Q: Two chains to start with. The target is the hydrogenase expression/formation protein HupD, from Bacteria, possibly shown as a single domain:
MRVVILGIGNILMSDEGIGVHAVEALQQRFLLPDNVEVVDGGTTGMELLPDLQGAHDLIVIDAVRVGAAPGSVVRLEGEEVPAFFKTKLSPHQVGLCDVLAALRFSGGAPERVVLIGVQPVSLEMAMELSPDVAAKMDRVLELVTEELAAIGSPARARV
The starting binder is a 64-residue minibinder of three helices:
SPPSPEILHMIKPLAKFYAEMEDEKAVEAFKYIMKNYAEDEEELKDWVEEFKKIRKEVREERAQ

Computed backbone of the complex, before any changes:
């Protein structure tokens, strides 16, 4: 069954780029099964529809503000994920919630959605993650690879 | 009035994505997604007409 790993965020704003950096790191460090597709969703909104249609499992990596300590890594699943994105969007931006809703009308929405989120430390204009968030990359990738293993699509570490 | 550039960035992908869907269902889906972005029903109606126009253009291009 098709699995999509979606990294979203703005790499020009330090820790806002964690989702994009994480999918890049995932591909650099792991060999993924043929049914697993990585998507850099950075700044795209409804243009994600073709990329996400027909995915059975969707794993999203993003910066999140959940009221935890800065640099915290969290895991959300199921109906919590669309609801979270709806409340965090500006009125001028298309959210993942709306993209998922659009997929439901076509019958191609994922059966399972997981969010792996990192509470940002720095939102300054910079291409690099803050040191604290960068130190969490191994934990983020561990959670992603655990999700892949749990759904029967395990990644293999590159030699 | 014509949709803003931000709204067009939503309408165009949806029109392409729903191009082959049954007409009434495509409009229903579009309205469901877009209703919370519109200030009133008149604005939503204008956006529905733009969606239909673009969707028709996409379908015509694919038929060629």
């Amino acid at each position: 069954m098709r699995v999509v790993i979606l990294g979203i965020g703005n790499i020009l704003m330090s820790d806002e780029g964690i989702g994009v950096h994480a999918v890049e790191a995932l591909q650099q460090r792991f060999l993924l099964p043929d049914n697993v597709e990585v998507v850099d969703g950075g700044t795209t909104g409804m243009e994600l529809l073709p990329d996400l249609q027909g995915a059975h499992d969707l794993i999203v990596i993003d910066a999140v503000r959940v009221g935890a300590a800065p640099g915290s890594v969290v895991r959300l699943e199921g109906e919590e994920v669309p609801a979270f994105f709806k409340t965090k969007l500006s009125p001028h931006q298309v959210g993942l919630c709306d993209v998922l809703a659009a997929l439901r009308f076509s019958g191609g929405a994922p059966e399972r959605v997981v969010l792996i989120g990192v509470q940002p430390v720095s939102l300054e204009m910079a291409m690099e993650l803050s040191p604290d968030v960068a130190a969490k990359m191994d934990r983020v990738l561990e959670l992603v690879t655990e999700e892949l293993a749990a759904i029967g699509s395990p990644a293999r570490a590159r030699v | 009035s014509p949709p803003s550039p931000e709204i067009l960035h939503m309408i165009k992908p949806l029109a392409k994505f729903y191009a082959e869907m049954e007409d009434e269902k495509a409009v229903e889906a579009f309205k469901y997604i877009m209703k919370n972005y519109a200030e009133d029903e008149e604005e939503l109606k204008d956006w529905v007409e733009e969606f239909k126009k673009i969707r028709k253009e996409v379908r015509e291009e694919r038929a060629q």
Where do they meet?

A: Helices 1 and 2 of the binder, and the loop between them, do the touching. On the target, the site is largely greasy: M46, L49, V94, A102, L103 and F105, with the more polar E47, Q53, H92, D98 and S106 among them. In the binder's helix 1, E6 meets H92, M10 meets V94, P13 covers M46 and E47, and L14 covers M46. F17 reaches L49, Q53, L103 and S106, while Y18 lies on A102 and F105 and hydrogen-bonds to the backbone of A102. M21, in the loop, touches F105 and S106. From helix 2, A29 and Y32 meet F105, I33 meets A102, and Y37 contacts and hydrogen-bonds to D98.

Q: How far can the verdicts be trusted?

A: They are computed, not measured: each call on binding rests on interface scores taken from predicted structures. Whether any of these designs really binds is unknown.

Q: Take I54L first. I54 is in the binder's helix 3 and has no steady contact with the target. Would the I54L variant be preferred over the starting design for engaging the target?

A: No, the starting design is predicted to bind better, by a plain margin, and it remains the current lead. L54 doesn't touch the target either. Elsewhere, the binder's Y18 leaves A102 and F105 for S106, where it gains a hydrogen bond. The cost may lie in that shift, but the contacts don't show how position 54 would cause it.

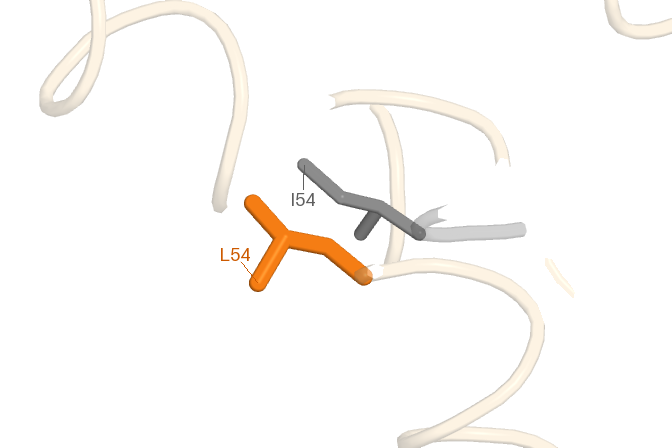
Close-up of I54L, with the old side chain in gray and the new one in orange; target residues would be blue, but none is close enough to be drawn. Each close-up shows one of several predicted models, with close polar atoms joined by dashes; the text counts only contacts that most of the models share.

Q: The next step is E6L, near the start of helix 1, where E6 rests against the target's H92. Say we engineer it into the binder. Gain, loss, or no real change?

A: A plain loss, by prediction, so the current lead stands. L6 still rests against H92, but the acid is gone, and a negative charge may suit a histidine better than a purely greasy side chain does. The binder's Y18 also moves from A102 and F105 to S106, as it does with I54L.

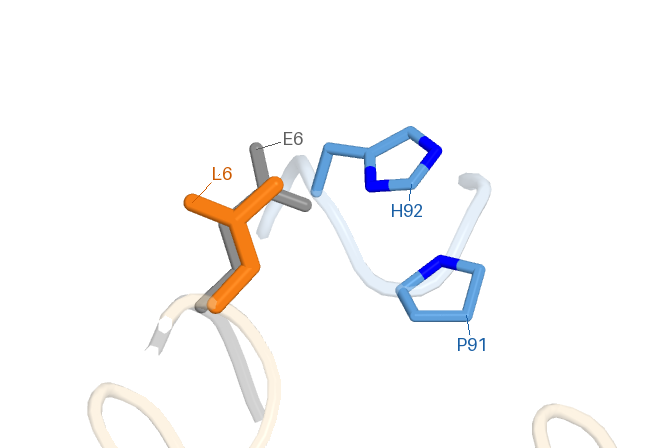
Close-up of E6L beside target residues P91 and H92.

Q: Now three changes together: M10N/Y18I/A29Q. M10 touches V94, Y18 lies on A102 and F105 and hydrogen-bonds to the backbone of A102, and A29 meets F105. Which direction does binding take?

A: Sharply downward: binding is predicted to deteriorate a great deal, and the current lead is kept. The modelled complex is too uncertain for new contacts to be read. A likely reason is that two polar amides replace greasy side chains at a greasy surface, though the three changes can't be told apart.

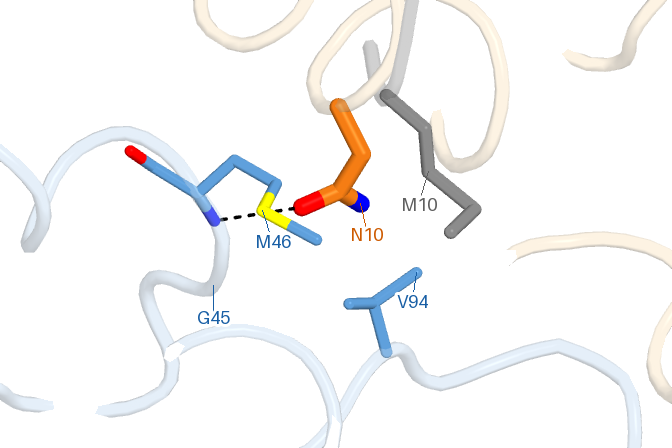
Close-up of M10N near target residues G45, M46 and V94.

Q: The next step is L14F/F17K/Y18L, all in helix 1. L14 covers M46, F17 spans L49, Q53, L103 and S106, and Y18 has the A102 and F105 contacts just described. Does this trio confer improved recognition of the target?

A: No, recognition is predicted to worsen by a large margin, and the current lead stays. Again the model gives no dependable placement. The lysine is a reasonable suspect, since it puts a charge where an aromatic ring sat among L49 and L103, but its partners may share the blame.

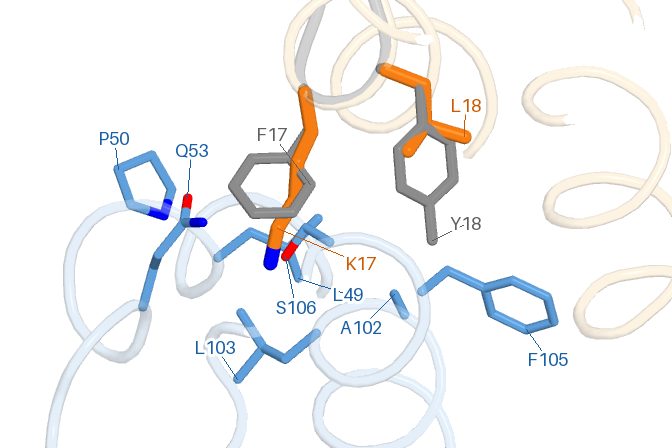
Close-up of F17K and Y18L, laid onto the earlier design's pose, with target residues L49, P50, Q53, A102, L103, F105 and S106.

Q: K25I is a single change in helix 2, where K25 only grazes the target's F105. Would the K25I variant be preferred over the current lead?

A: No, the current lead is predicted to bind better, by a plain margin, and is carried on. I25 has no steady contact with the target. Isoleucine is shorter than lysine, which probably explains the lost touch on F105, though so small a contact may not account for the whole drop.

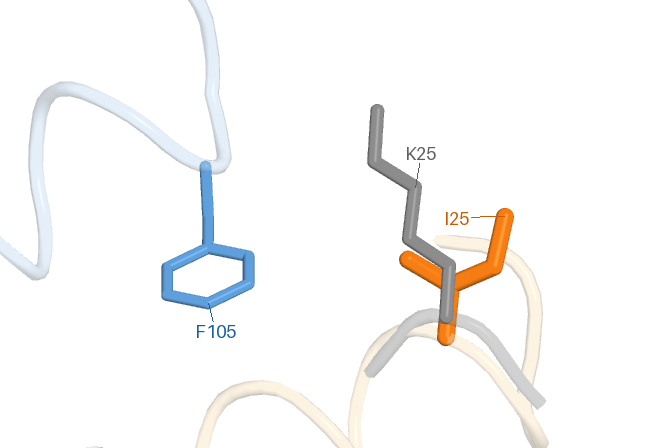
Close-up of K25I near target residue F105.

Q: Back to the middle of helix 1 with F17H/Y18F. F17 covers L49, Q53, L103 and S106; Y18 covers A102 and F105 and hydrogen-bonds to the backbone of A102. Say we engineer both in. Gain, loss, or no real change?

A: A plain gain, by prediction, and this pair becomes the current lead. H17 lies against L49, A102 and S106, and hydrogen-bonds to Q53, S106 and the backbone of A102. F18 keeps A102 and F105 without the tyrosine's hydrogen bond. Histidine probably suits position 17 because it can both pack and hydrogen-bond where greasy and polar residues mix. The two changes came together, so the credit can't be divided.

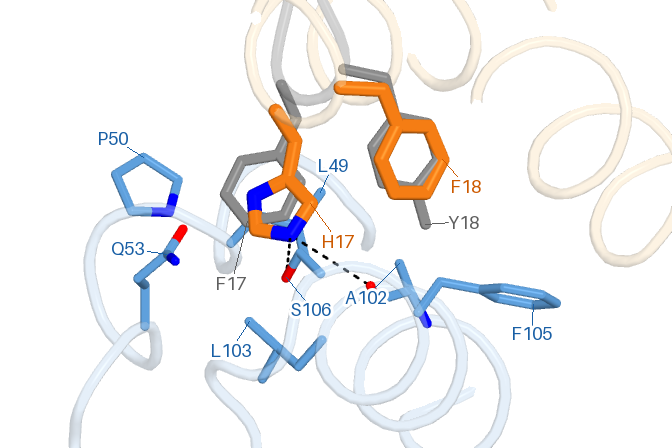
Close-up of F17H and Y18F among target residues L49, P50, Q53, A102, L103, F105 and S106.

Q: E43T is in helix 3, where E43 has no steady contact with the target. Which direction does binding take?

A: No directional change is predicted, so the current lead stays as it is. T43 doesn't touch the target either. Losing a charge out here probably matters little because nothing on the target is there to feel it.

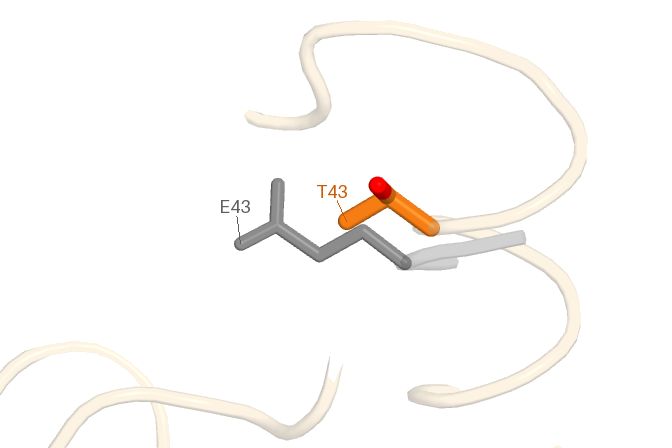
Close-up of E43T, with no target residue close enough to be drawn.

Q: The next step is M10F/A29M/I33K. M10 touches V94, A29 meets F105, and I33 meets A102. Does this set confer improved recognition?

A: No, recognition is predicted to worsen by a large margin, and the current lead is kept. The new side chains can't be placed reliably. Lysine at 33 would bring a charge to a spot where isoleucine met an alanine, a likely problem, but the two larger side chains at 10 and 29 could contribute too.

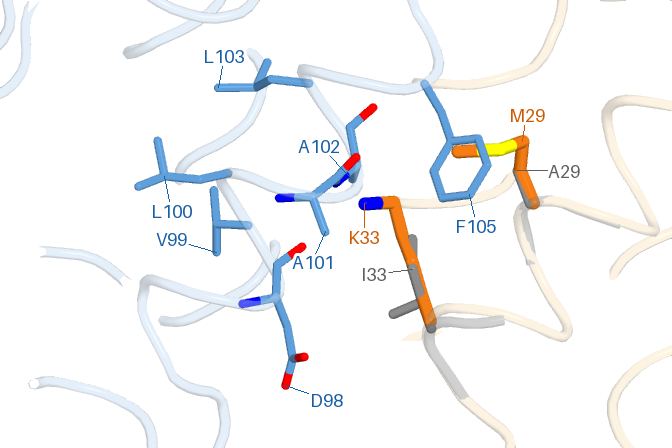
Close-up of A29M and I33K, laid onto the earlier design's pose, with target residues D98, V99, L100, A101, A102, L103 and F105.

Q: Now M10F/H17K/F18Y. M10 touches V94. H17 covers L49, A102 and S106, with hydrogen bonds to Q53, S106 and the backbone of A102. F18 covers A102 and F105. Would this variant be preferred over the current lead?

A: No, the current lead is predicted to bind far better, and it stays. No trustworthy contacts can be read for the variant. As in the earlier trio with F17K, lysine takes position 17, and its long charged chain may be a poor stand-in for a ring there. Neither trio isolates it.

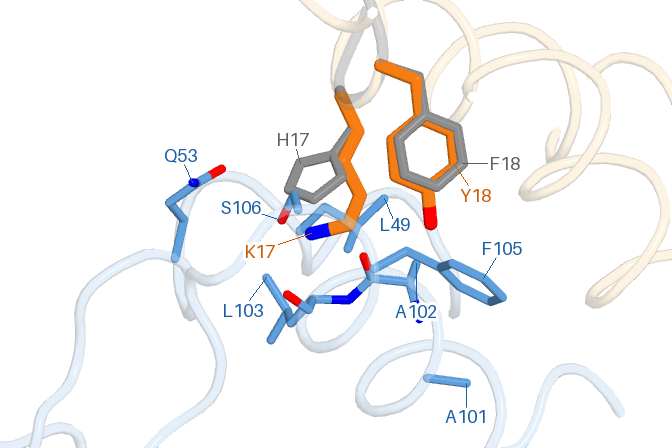
Close-up of H17K and F18Y, laid onto the earlier design's pose, with target residues L49, Q53, A101, A102, L103, F105 and S106.

Q: H9S/F30V/R55K spreads over all three helices. H9 only skims M46 and E47, while F30 and R55 have no steady contact with the target. Say we engineer them in. Gain, loss, or no real change?

A: A plain gain, by prediction, and this set becomes the current lead. The contacts don't explain it. S9 skims M46 alone, V30 and K55 touch nothing, H17 loses its hydrogen bond to Q53 and its contact with A102, and M21 loses F105. No one change can be given the credit.

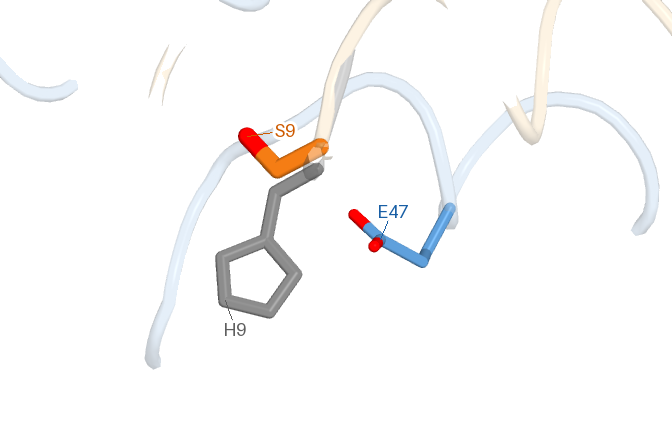
Close-up of H9S near target residue E47.

Q: K16R/V58A joins helix 1 and helix 3, at two positions without steady target contacts. Which direction does binding take?

A: No directional change is predicted, so the current lead stays. R16 does form a salt bridge with the target's E47, opposite charges meeting, and F18 adds a contact with S106. A salt bridge at the rim may simply add little, though V58A could be hiding a small effect.

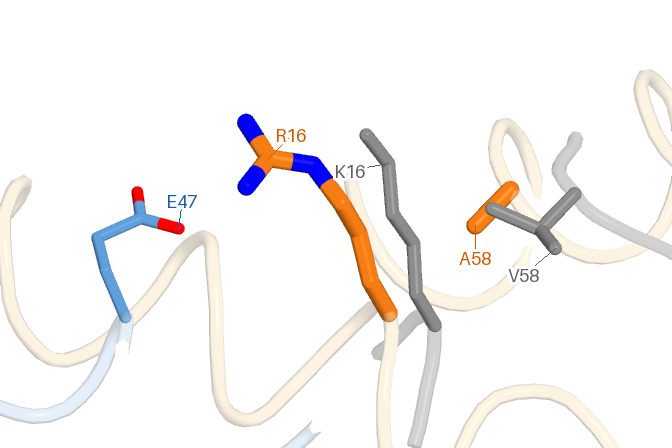
Close-up of K16R and V58A near target residue E47.

Q: The next step is M10I/P13F/Y37H. In the current lead M10 merely brushes M46, P13 covers M46 and E47, and Y37 contacts and hydrogen-bonds to D98. Does this trio confer improved recognition?

A: No, recognition is predicted to worsen by a large margin, and the current lead is retained. The model doesn't settle on a reliable interface. Phenylalanine is much bulkier than proline, so it may crowd the surface by M46 and E47, but the trio can't be separated.

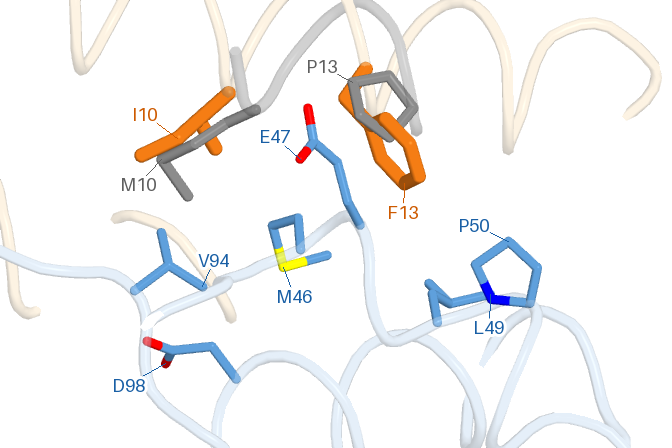
Close-up of M10I and P13F near target residues M46, E47, L49, P50, V94 and D98.

Q: I33V is a single, small change in helix 2. I33 now covers D98, A101 and A102. Would the I33V variant be preferred over the current lead?

A: No, the current lead is predicted to bind better, by a plain margin, and is kept. V33 holds on to A102 but loses D98 and A101. Valine is one carbon smaller than isoleucine, which probably leaves that surface less well covered.

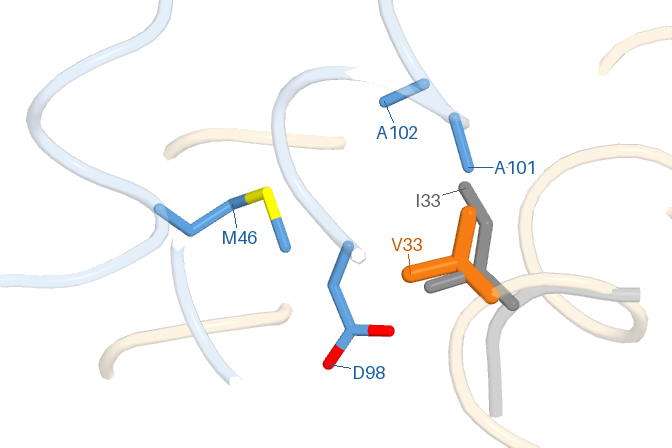
Close-up of I33V near target residues M46, D98, A101 and A102.

Q: Now S9L/P13I/A29L. S9 skims M46, P13 covers M46 and E47, and A29 meets F105. All three new side chains are greasy. Say we engineer them in. Gain, loss, or no real change?

A: A large loss, by prediction, so the current lead stands. Here the contacts can be read, and they look deceptively healthy: I13 and L29 keep their predecessors' partners, and L9 brushes E47. But H17 swaps S106 for a hydrogen bond to Q53, and F18 leaves F105 for L49 and S106. The added bulk may have pushed helix 1 off its preferred contacts; which change is responsible is unclear.

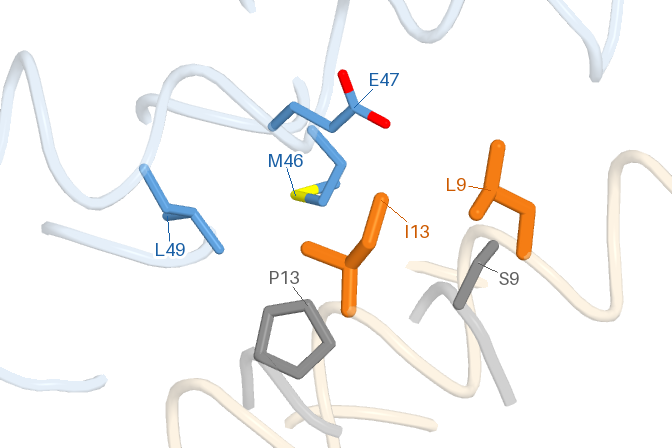
Close-up of S9L and P13I near target residues M46, E47 and L49.

Q: L14N/A29L/Y32N comes next. L14 covers M46, while A29 and Y32 both meet F105. Which direction does binding take?

A: Sharply downward: a large deterioration is predicted, and the current lead is kept. No dependable contacts emerge. Two polar asparagines replace a greasy side chain and an aromatic one at greasy partners, a likely reason, with A29L as a possible accomplice.

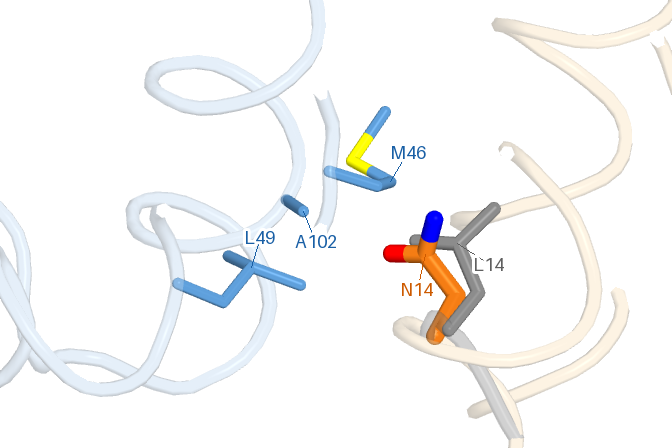
Close-up of L14N, laid onto the earlier design's pose, with target residues M46, L49 and A102.

Q: K16R returns, this time alone. K16 has no steady contact with the target. Does it confer improved recognition?

A: No; recognition is predicted to be unaffected, and the current lead stays. This time R16 makes no steady contact, while Y37 gains a contact with P91 and a hydrogen bond to the backbone of Q93. Lysine and arginine carry the same charge, so a near-neutral swap is unsurprising.

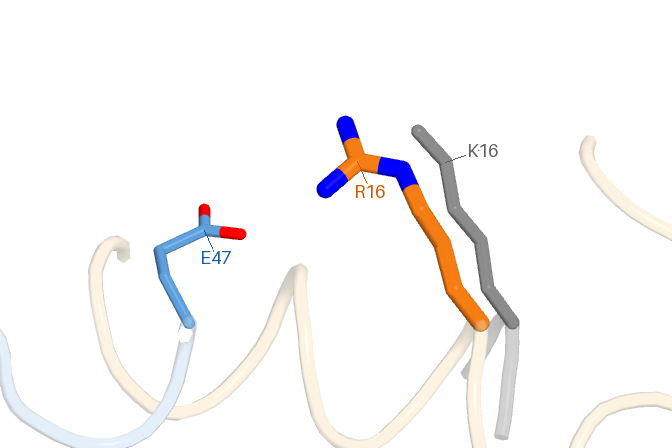
Close-up of K16R near target residue E47.

Q: What about K16R/D23E? D23, at the start of helix 2, has no steady contact with the target, and neither does K16. Would this variant be preferred over the current lead?

A: No; neither is predicted to bind better, and the current lead stays. R16 again pairs with E47 in a salt bridge, while E23 touches nothing. Both changes preserve charge, which probably helps explain the flat result.

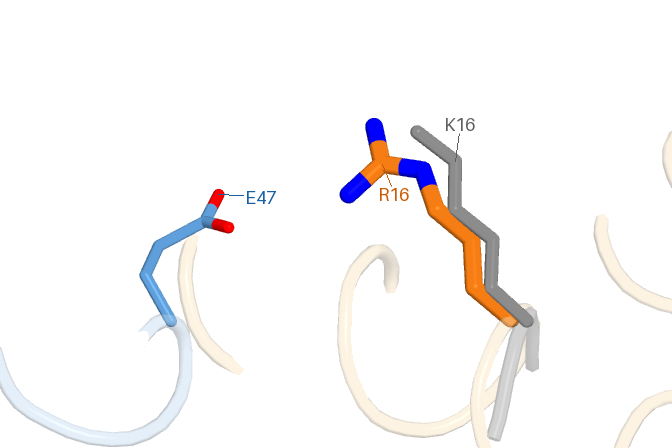
Close-up of K16R near target residue E47.

Q: D23T/K45E alters charge at two positions, in helices 2 and 3, that have no steady contact with the target. Say we engineer it in. Gain, loss, or no real change?

A: No real change, by prediction, and the current lead is kept. T23 and E45 have no steady contact either, so their altered charges probably have little on the target to act on.

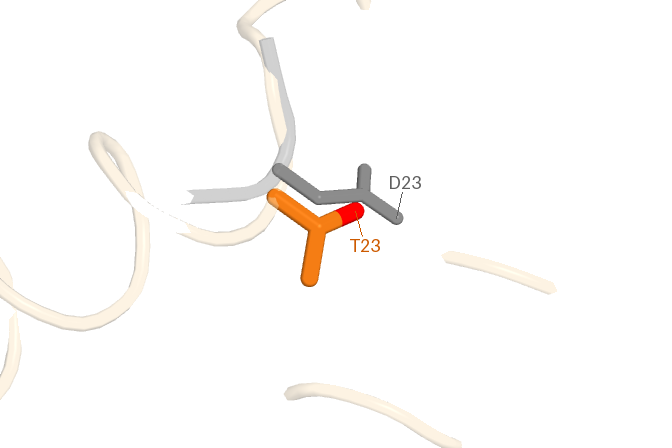
Close-up of D23T, with no target residue close enough to be drawn.

Q: M10Y puts a tyrosine in helix 1, where M10 merely brushes M46. Which direction does binding take?

A: Upward: binding is predicted to improve plainly, and M10Y becomes the current lead. Y10 lies against M46 and D98 and hydrogen-bonds to D98. Tyrosine probably suits the spot because its ring can cover the methionine while its hydroxyl serves the acid. As a single change, it earns the credit itself.

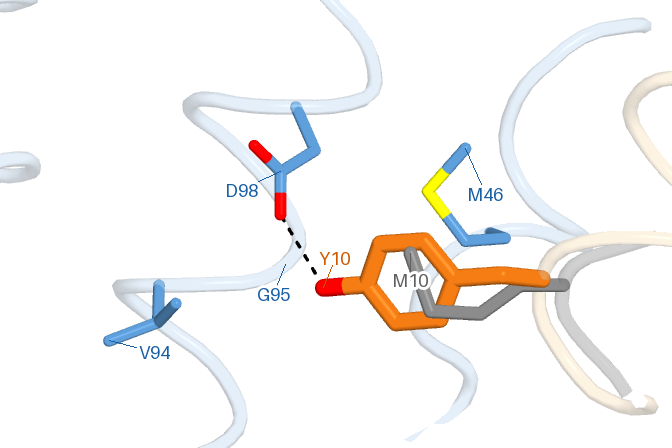
Close-up of M10Y near target residues M46, V94, G95 and D98.

Q: So which design finishes best, and how does it differ from the start?

A: The one with M10Y, which also carries H9S, F17H, Y18F, F30V and R55K. It is predicted to bind far better than the starting design. Its sequence is:
SPPSPEILSYIKPLAKHFAEMEDEKAVEAVKYIMKNYAEDEEELKDWVEEFKKIKKEVREERAQ

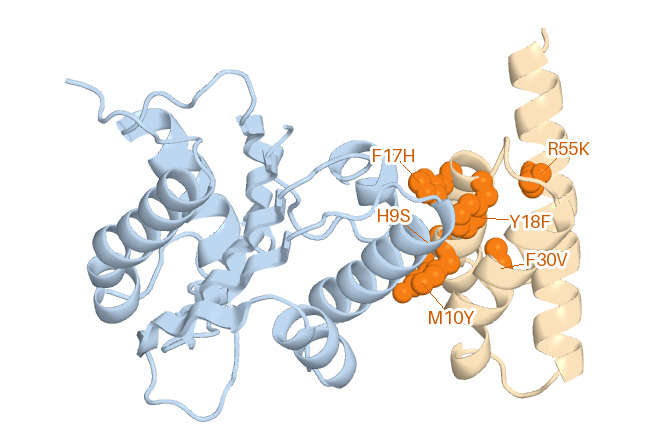
The whole final complex, with the target in pale blue, the binder in pale orange, and the side chains that differ from the start as orange spheres.

Q: What does this target want from a binder, then?

A: The predictions favor a greasy face on helices 1 and 2 with a few well-placed polar groups. Position 10 favors tyrosine, which covers M46 and reaches D98; asparagine, phenylalanine and isoleucine there appear only in sets that fare far worse. Histidine at 17 with phenylalanine at 18 is favored as a pair, serving L49 and S106, and A102 and F105. Lysine at 17 is best avoided, though it was never tested alone.

Position 33 wants the full size of isoleucine against D98, A101 and A102, since valine alone costs binding. Keeping P13 and L14 by M46, A29 and Y32 by F105, and Y37 by D98 looks prudent: every set that replaces one of them fares far worse, though none isolates the culprit. E6 and K25 are worth keeping too, as their single replacements are predicted to hurt.

Away from the contacts, several positions tolerate change, including 16, 23, 43 and 45, but I54L shows that distance from the target is no guarantee. Nor is a longer list of contacts: the salt bridge from R16 to E47 brings no predicted gain, and the H9S/F30V/R55K set improves while losing contacts.